Designing a minibinder against a DUF4115 domain protein

The target is a DUF4115 domain-containing protein from the Bacillus cereus group, and the sequence used may be just one domain of it.

Target sequence: VKKAENSPLDTKKEEAKAEEPKKEEPKKEEPKKEEQPAQPTGQQEVKVVGTTGKVSTLEIHNNKTLELEIIAKGTSYVDVKDDAGNEILNTTVQDGQTEKRDVSTAKEVRLNIGNATNVEVKLNGQVVAFPLDPEKELHQRLVIKNQGIEQPAQ

Starting binder, 78 residues: DRILREVKNMIRFMRERLEEVRDLDPVFQEGLRAVDALEKDVEEIEEIEDEEERMELLEEARSMARHMKPEVKKLLAQ

Computed backbone of the complex, before any changes:
Amino acid sequence: VKKAENSPLDTKKEEAKAEEPKKEEPKKEEPKKEEQPAQPTGQQEVKVVGTTGKVSTLEIHNNKTLELEIIAKGTSYVDVKDDAGNEILNTTVQDGQTEKRDVSTAKEVRLNIGNATNVEVKLNGQVVAFPLDPEKELHQRLVIKNQGIEQPAQ
Amino acid sequence: DRILREVKNMIRFMRERLEEVRDLDPVFQEGLRAVDALEKDVEEIEEIEDEEERMELLEEARSMARHMKPEVKKLLAQ
């Protein structure tokens, strides 16, 4: 694994253009320590790599595990497969339904969401915005690449 | 071919039924938007050059339509 030199941000300070290392808390809970620091929250990063058609590719970095959470606020088809084609979830979710799946061992998780306005997606508790505007593109596919802990050596 | 035709038939079935009642309740309009989105997705899938990727996505679209159809039927039975 990498040597927690990720504590500040990056090794080369030169590329640490994000000198605000303390802005890593979207919770803005000043020094208040949450009871569940399961992973290095300040370094976990979800990146949108690109979008082709209705398929958006995302990457999650610096996570030790990966829990996918689908929270329904209305009716939507939801299909989730891993990179081997294993069916993780294939159902219609209804308002008030939440589905959680541990997909830590998958290299890639593919989501097919029938109505993006009716679901929220979280990765390790972090809300992931749909790359395409849900009001304009109700049906979206997400390919989430699980990058895990990257090694600092290159 | 066969998968595409099956998906398009299910889309037509759902659309025709929901269109008849679209103005009776906003929930039917929401259903129509979901059907419209699936139809657009299928059109985009047809344009994918990689045959393997296209067929995989068509199978997913079929699964989606197969799950939506019972939901639409339940909605219409109210």

The target's site consists mostly of strands, carrying Y77, K81, N90, T91, T92 and R141, and loops, carrying K54, T75, Q94, G114, N115 and H139. The binder meets it with helices 2 and 3. All structures and binding effects here come from computer models, and none is a laboratory measurement. Each mutant is built on and compared with the best design so far, called the template.

1. Problem: What happens when the binder receives G31R in helix 2 and K73I in helix 3? Solution: The mutant scores far above the starting design and becomes the template. G31 has no lasting target contact, whereas the long R31 side chain reaches target T75, lying against it and donating a hydrogen bond. Position 73 makes no stable contact as either residue. R31 is the likelier contributor, but the substitutions are not tested apart.

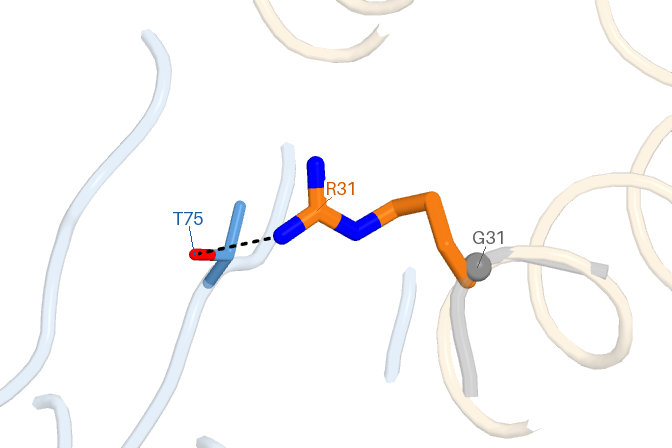
G31R near target T75, with the old binder overlaid on the new pose, the old side chain gray, the new one orange and the target blue. Throughout, dashed lines are the polar contacts of just the one model drawn; the discussion ignores those that don't recur across predictions.

2. Problem: How does the binder fare with E30R in helix 2 and E56K in helix 3? Solution: The pair is predicted to impair binding severely, and the template stays. Binder E30 hydrogen-bonds to target N118, and binder E56 forms a salt bridge with target R110. With both charges reversed, the model cannot place the binder reliably. Repulsion between K56 and R110 is plausible, though either substitution could be responsible.

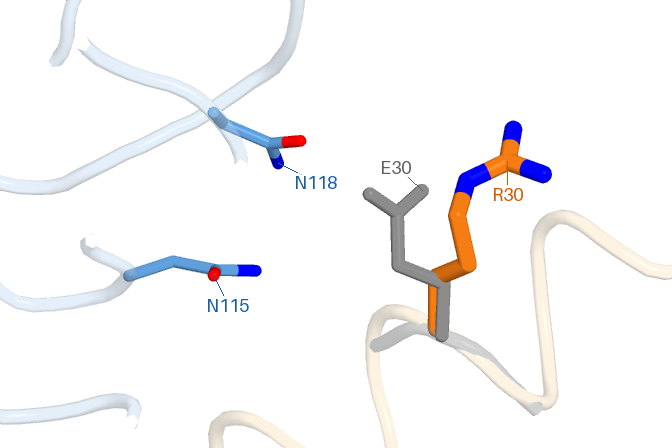
E30R overlaid on the earlier pose, beside target N115 and N118.

3. Problem: What is the effect of E60Y in helix 3? Solution: This mutant scores far below the template and is dropped. Binder E60 forms a salt bridge with target R141, and with tyrosine there no dependable pose emerges. A bulky neutral ring probably suits this positively charged patch poorly.

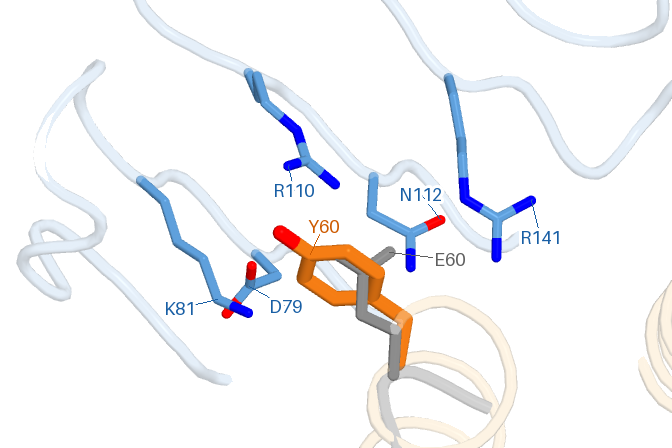
E60Y overlaid on the earlier pose, among target D79, K81, R110, N112 and R141.

4. Problem: What follows from R33K in helix 2 together with E71Q in helix 3? Solution: They are predicted to impair binding greatly, so neither is kept. Binder R33 pairs with target E135 and rests against L138, while the shorter K33 loses that salt bridge and only grazes L138. Binder Q71 keeps the glutamate's contacts with target T92 and Q94 but lacks its charge. The visible loss is at 33, yet both may matter.

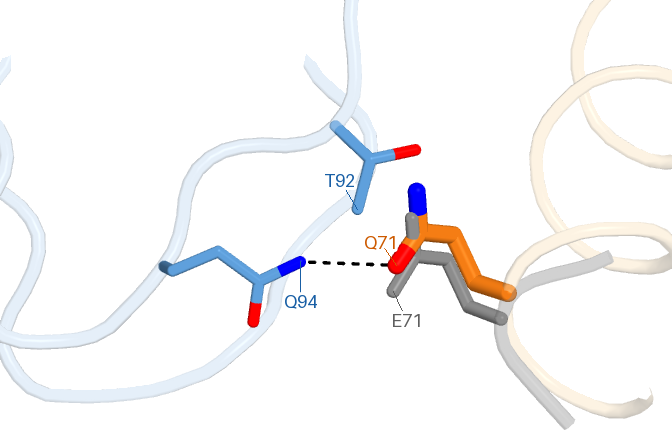
E71Q with target T92 and Q94.

5. Problem: How do R2E in helix 1 and A37E in helix 2 affect the design? Solution: The mutant scores well below the template and is discarded. Position 2 has no regular target contact either way. Binder A37 lightly brushes target K54, L138 and H139. E37 gains a backbone hydrogen bond with K54 but sits near the likewise negative target E137, and binder M64 loses contact with target G114. Repulsion and crowding may outweigh the new bond.

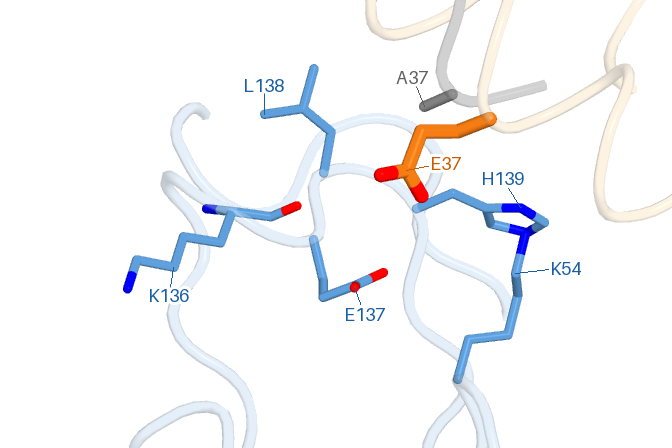
A37E among target K54, K136, E137, L138 and H139.

6. Problem: What does E71A in helix 3 do? Solution: It is predicted to impair binding sharply and is not adopted. Alanine cannot reproduce the glutamate's packing against target T92 or its hydrogen bond to Q94. Hydrogen bonds from binder E30 to target N118 and from binder S63 to target N90 also vanish, suggesting that E71 helps seat the whole binder.

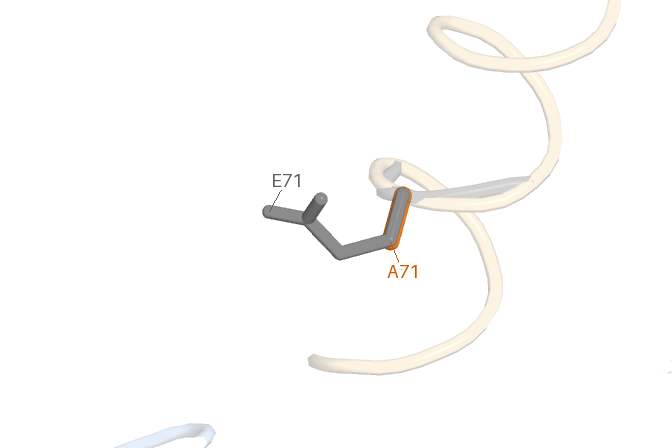
E71A, with the old binder overlaid on the new pose.

7. Problem: Where do S63N and H67Q, both in helix 3, leave the design? Solution: It scores far below the template, which is retained. Binder S63 hydrogen-bonds to target Y77 and N90, and binder H67 lies against Y77 and T91. The mutant has no trustworthy pose. A small hydroxyl and a flat ring may fit around Y77 better than two amides, though the individual effects are unknown.

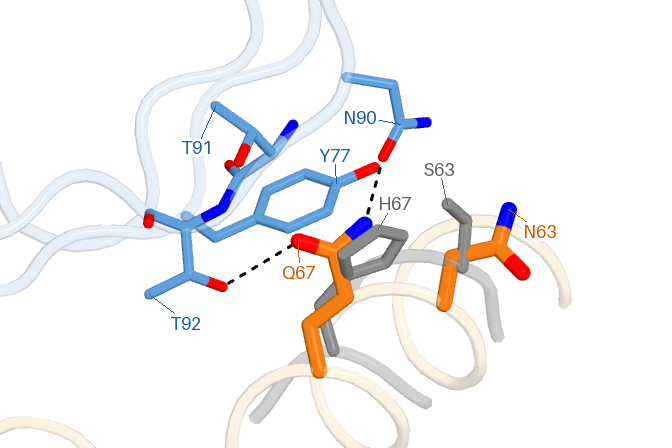
S63N and H67Q beside target Y77, N90, T91 and T92.

8. Problem: What comes of combining L57H and E71I in helix 3? Solution: The combination is predicted to impair binding heavily and is set aside. Binder H57 keeps the leucine's packing against target R141 and adds a hydrogen bond, while binder I71 still touches target T92 but cannot bond to Q94. Binder D41 trades its R141 salt bridge for a hydrogen bond to target H139, and binder S63 loses target N90. New packing of binder A37 against target L138 apparently does not compensate.

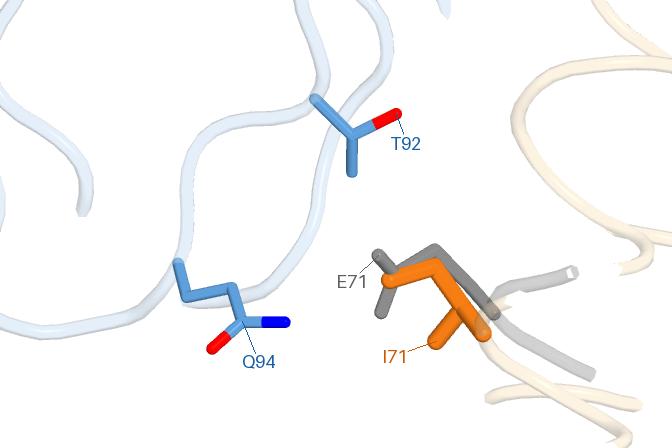
E71I with target T92 and Q94.

9. Problem: How does L57E in helix 3 compare? Solution: It scores far below the template and is rejected. Binder E57 forms a salt bridge with target R141, but binder D41 and E60 both lose theirs, and E60 ends up near the negative target D79. As with L57H and E71I, S63 loses N90, while A37 gains L138 and D41 bonds to H139. A polar residue at 57 seems to compete for R141 and unsettle its neighbors.

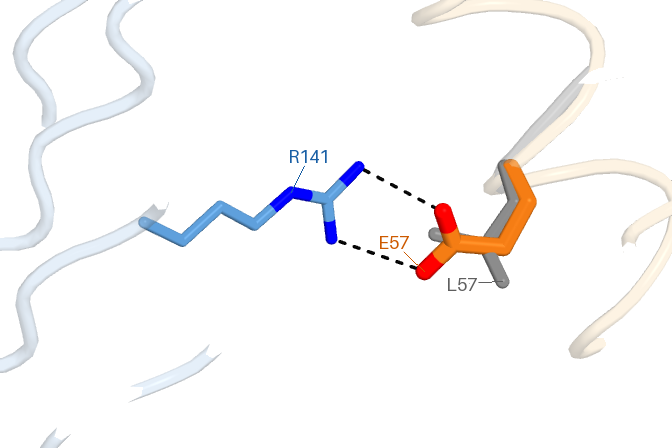
L57E and target R141, with the old binder overlaid on the new pose.

10. Problem: What results from S63T and E71D in helix 3? Solution: The mutant scores below the template and is not kept. The pose shifts, leaving binder T63 only skimming target Y77 and N90, and binder D71 only skimming T75, T92 and Q94. Both positions lose their hydrogen bonds. Threonine's extra methyl may be awkward here, but this pair alone cannot settle the cause.

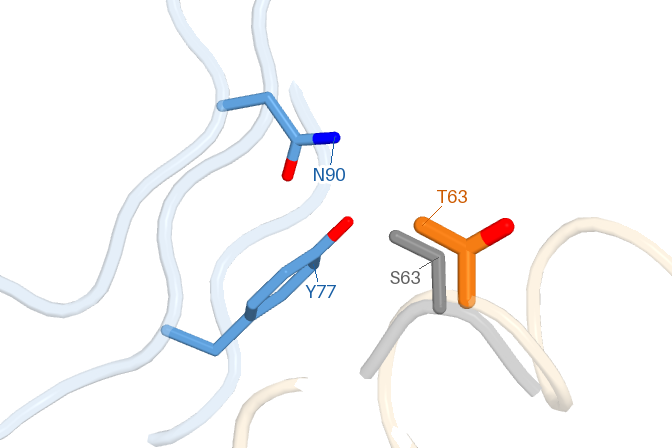
S63T beside target Y77 and N90.

11. Problem: What happens with E60L in helix 3? Solution: The substitution is predicted to impair binding severely, so the template stands. Leucine cannot replace the salt bridge to target R141, and the model finds no reliable placement. Since tyrosine has the same result, the missing negative charge is a likelier explanation than ring size.

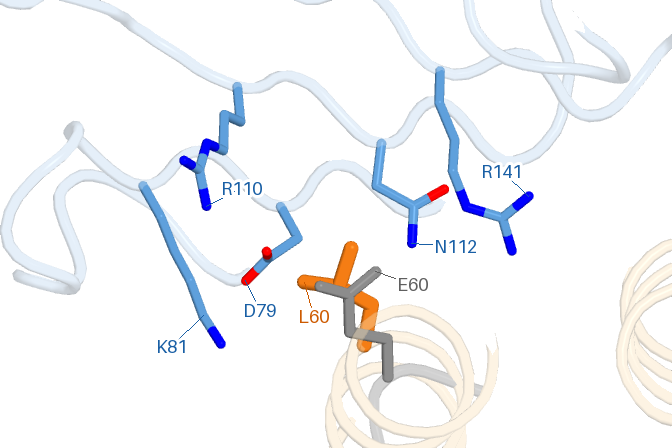
E60L among target D79, K81, R110, N112 and R141.

12. Problem: How does the binder respond to N9E in helix 1 and A34Y in helix 2? Solution: The pair is predicted to improve binding, and this mutant becomes the template. Binder A34 hardly reaches target N115 and L138. Y34 nestles against target S76, G114 and N115 and hydrogen-bonds to the backbone of Y77. Position 9 has no persistent contact before or after, so the tyrosine probably accounts for the gain, although it is not isolated.

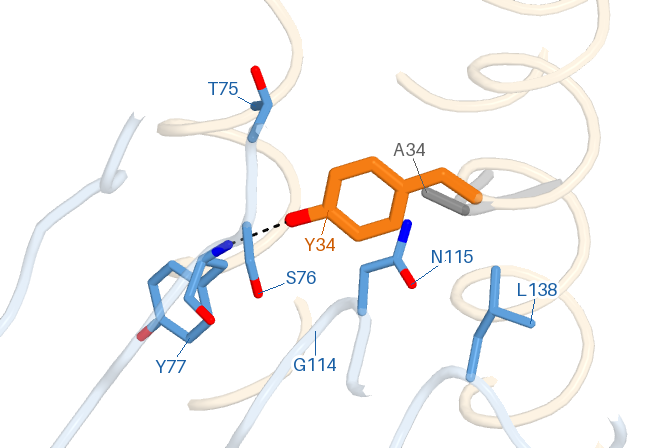
A34Y among target T75, S76, Y77, G114, N115 and L138.

13. Problem: What does M64I in helix 3 bring? Solution: The mutant scores far below the template and is abandoned. Binder M64 fits against target Y77, G114 and H139, whereas isoleucine yields no credible pose. Both are hydrophobic, so shape probably matters: methionine is long and flexible, while isoleucine branches next to the backbone.

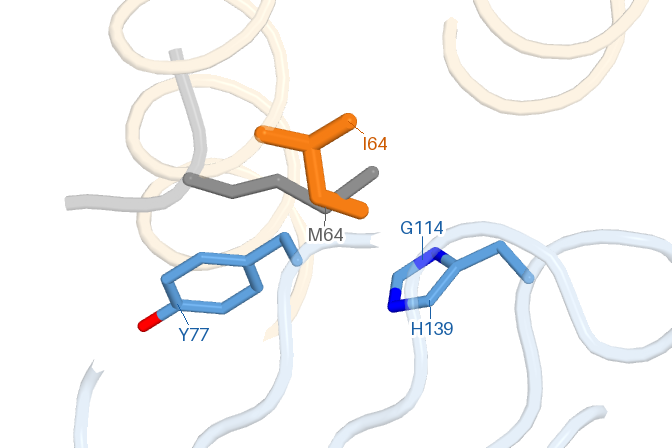
M64I with target Y77, G114 and H139.

14. Problem: What is the outcome of R33K and Y34L in helix 2? Solution: Together they are predicted to impair binding greatly, and both are dropped. In this template binder R33 only brushes target L138, while Y34 has its broad packing and its bond to the target Y77 backbone. The mutant's placement is uncertain. Leucine lacks both ring and hydroxyl, a plausible cause, but R33K also appears in an earlier low-scoring pair.

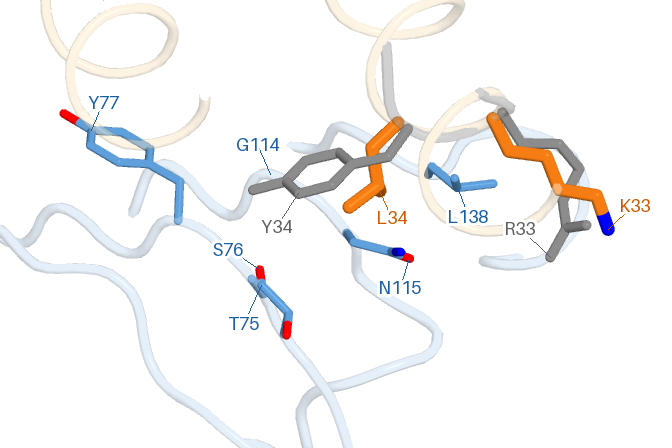
R33K and Y34L overlaid on the earlier pose, near target T75, S76, Y77, G114, N115 and L138.

15. Problem: How does E30V in helix 2 perform? Solution: It scores far below the template, which remains in place. Binder E30 here hydrogen-bonds to target N115 and N118. Valine can do neither, and no convincing pose results. Together with the E30R pair, this suggests that these target amides favor a hydrogen-bond acceptor.

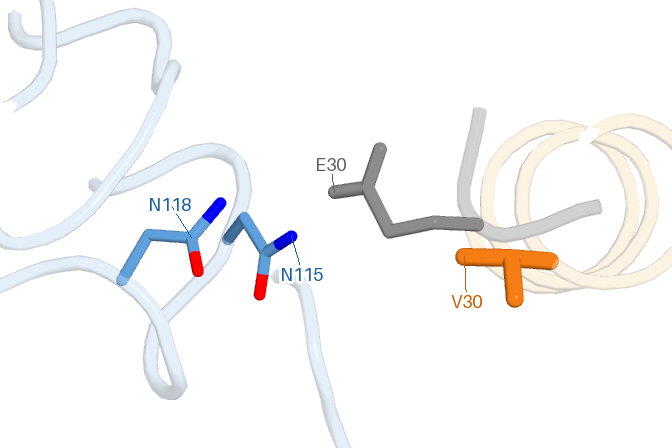
E30V beside target N115 and N118.

16. Problem: What changes with D41W in helix 2? Solution: The substitution is predicted to improve binding and enters the template. Binder D41 touches target H139 and forms a salt bridge with R141, whereas W41 packs against both. Binder E60 also loses its R141 bridge. The broad indole ring, well suited to histidine and arginine neighbors, apparently more than repays both losses.

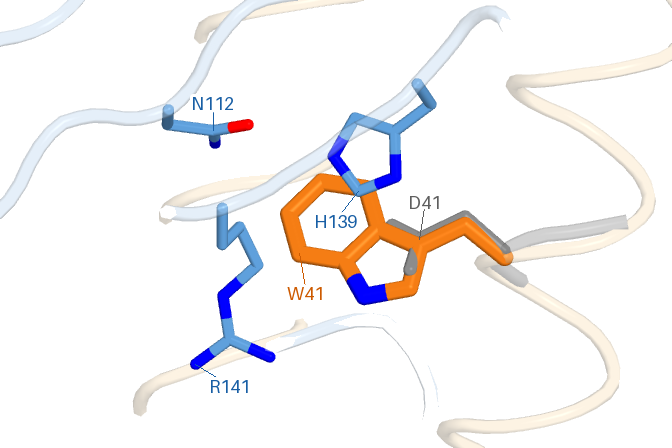
D41W with target N112, H139 and R141.

17. Problem: How do E47Q in helix 2 and E71D in helix 3 compare with the template? Solution: The mutant scores about level with it and is not carried forward. Position 47 holds no lasting target contact in either form. Binder D71 keeps the packing against target T92 and the hydrogen bond to Q94, and adds a bond to T92, so the shorter acid seems an adequate stand-in.

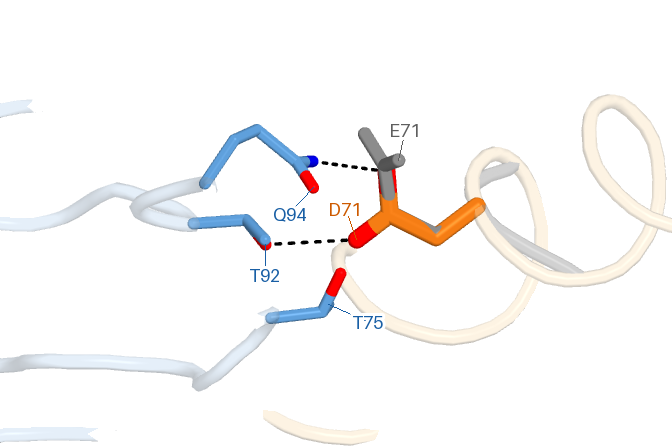
E71D with target T75, T92 and Q94.

18. Problem: What does E71D in helix 3 do alone? Solution: Predicted binding is essentially unchanged, and the template keeps E71. Binder D71 again engages target T92 and Q94, and binder R31 gains a hydrogen bond to target T75, with no net benefit. This casts suspicion on S63T in mutant 10, although that mutant has a different template.

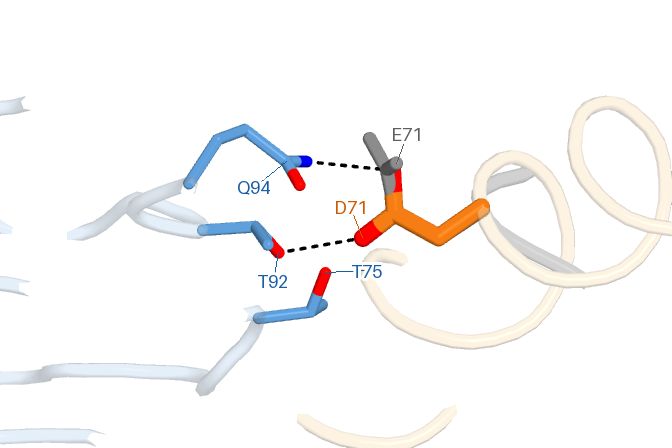
E71D alone, beside target T75, T92 and Q94.

The best design overall is mutant 16, carrying N9E, G31R, A34Y, D41W and K73I. It scores far above the starting binder, and its interface is predicted with confidence.

Final sequence: DRILREVKEMIRFMRERLEEVRDLDPVFQERLRYVDALEKWVEEIEEIEDEEERMELLEEARSMARHMKPEVIKLLAQ

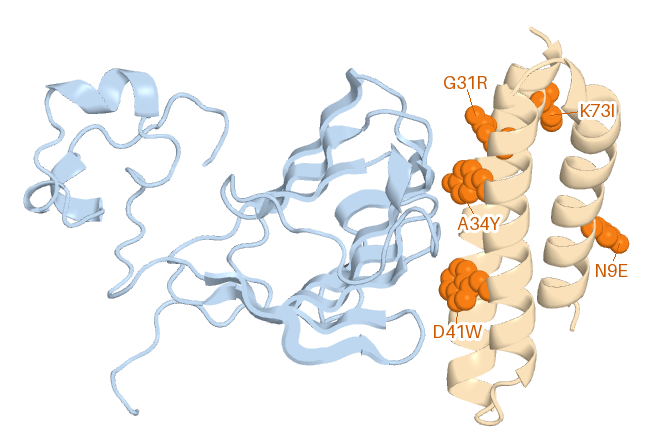
The final complex, with the target pale blue, the binder pale orange and side chains that differ from the start as orange spheres.

On binder helix 2, the predictions favor large side chains that reach the target: arginine at 31 against T75, tyrosine at 34 against S76, G114 and N115, and tryptophan at 41 against H139 and R141. Binder R33, K40 and E44 form salt bridges with target E135, E137 and K54, respectively. E30 is worth keeping, although its hydrogen bonds are not among the final model's main contacts.

On helix 3, the predictions favor a small hydroxyl at 63, a flexible methionine at 64 and a histidine ring at 67, all gathered around target Y77. They also favor leucine at 57, an acid at 60, which pairs with target K81 in the final design, and either acid at 71 for T92 and Q94.

The models argue against nonpolar replacements at binder positions 30, 60 and 71, branching at 64, polar residues at 57 and, less certainly, an acid at 37 near target E137. An added salt bridge or hydrogen bond is no guarantee of better predicted binding when it disturbs the contacts around it.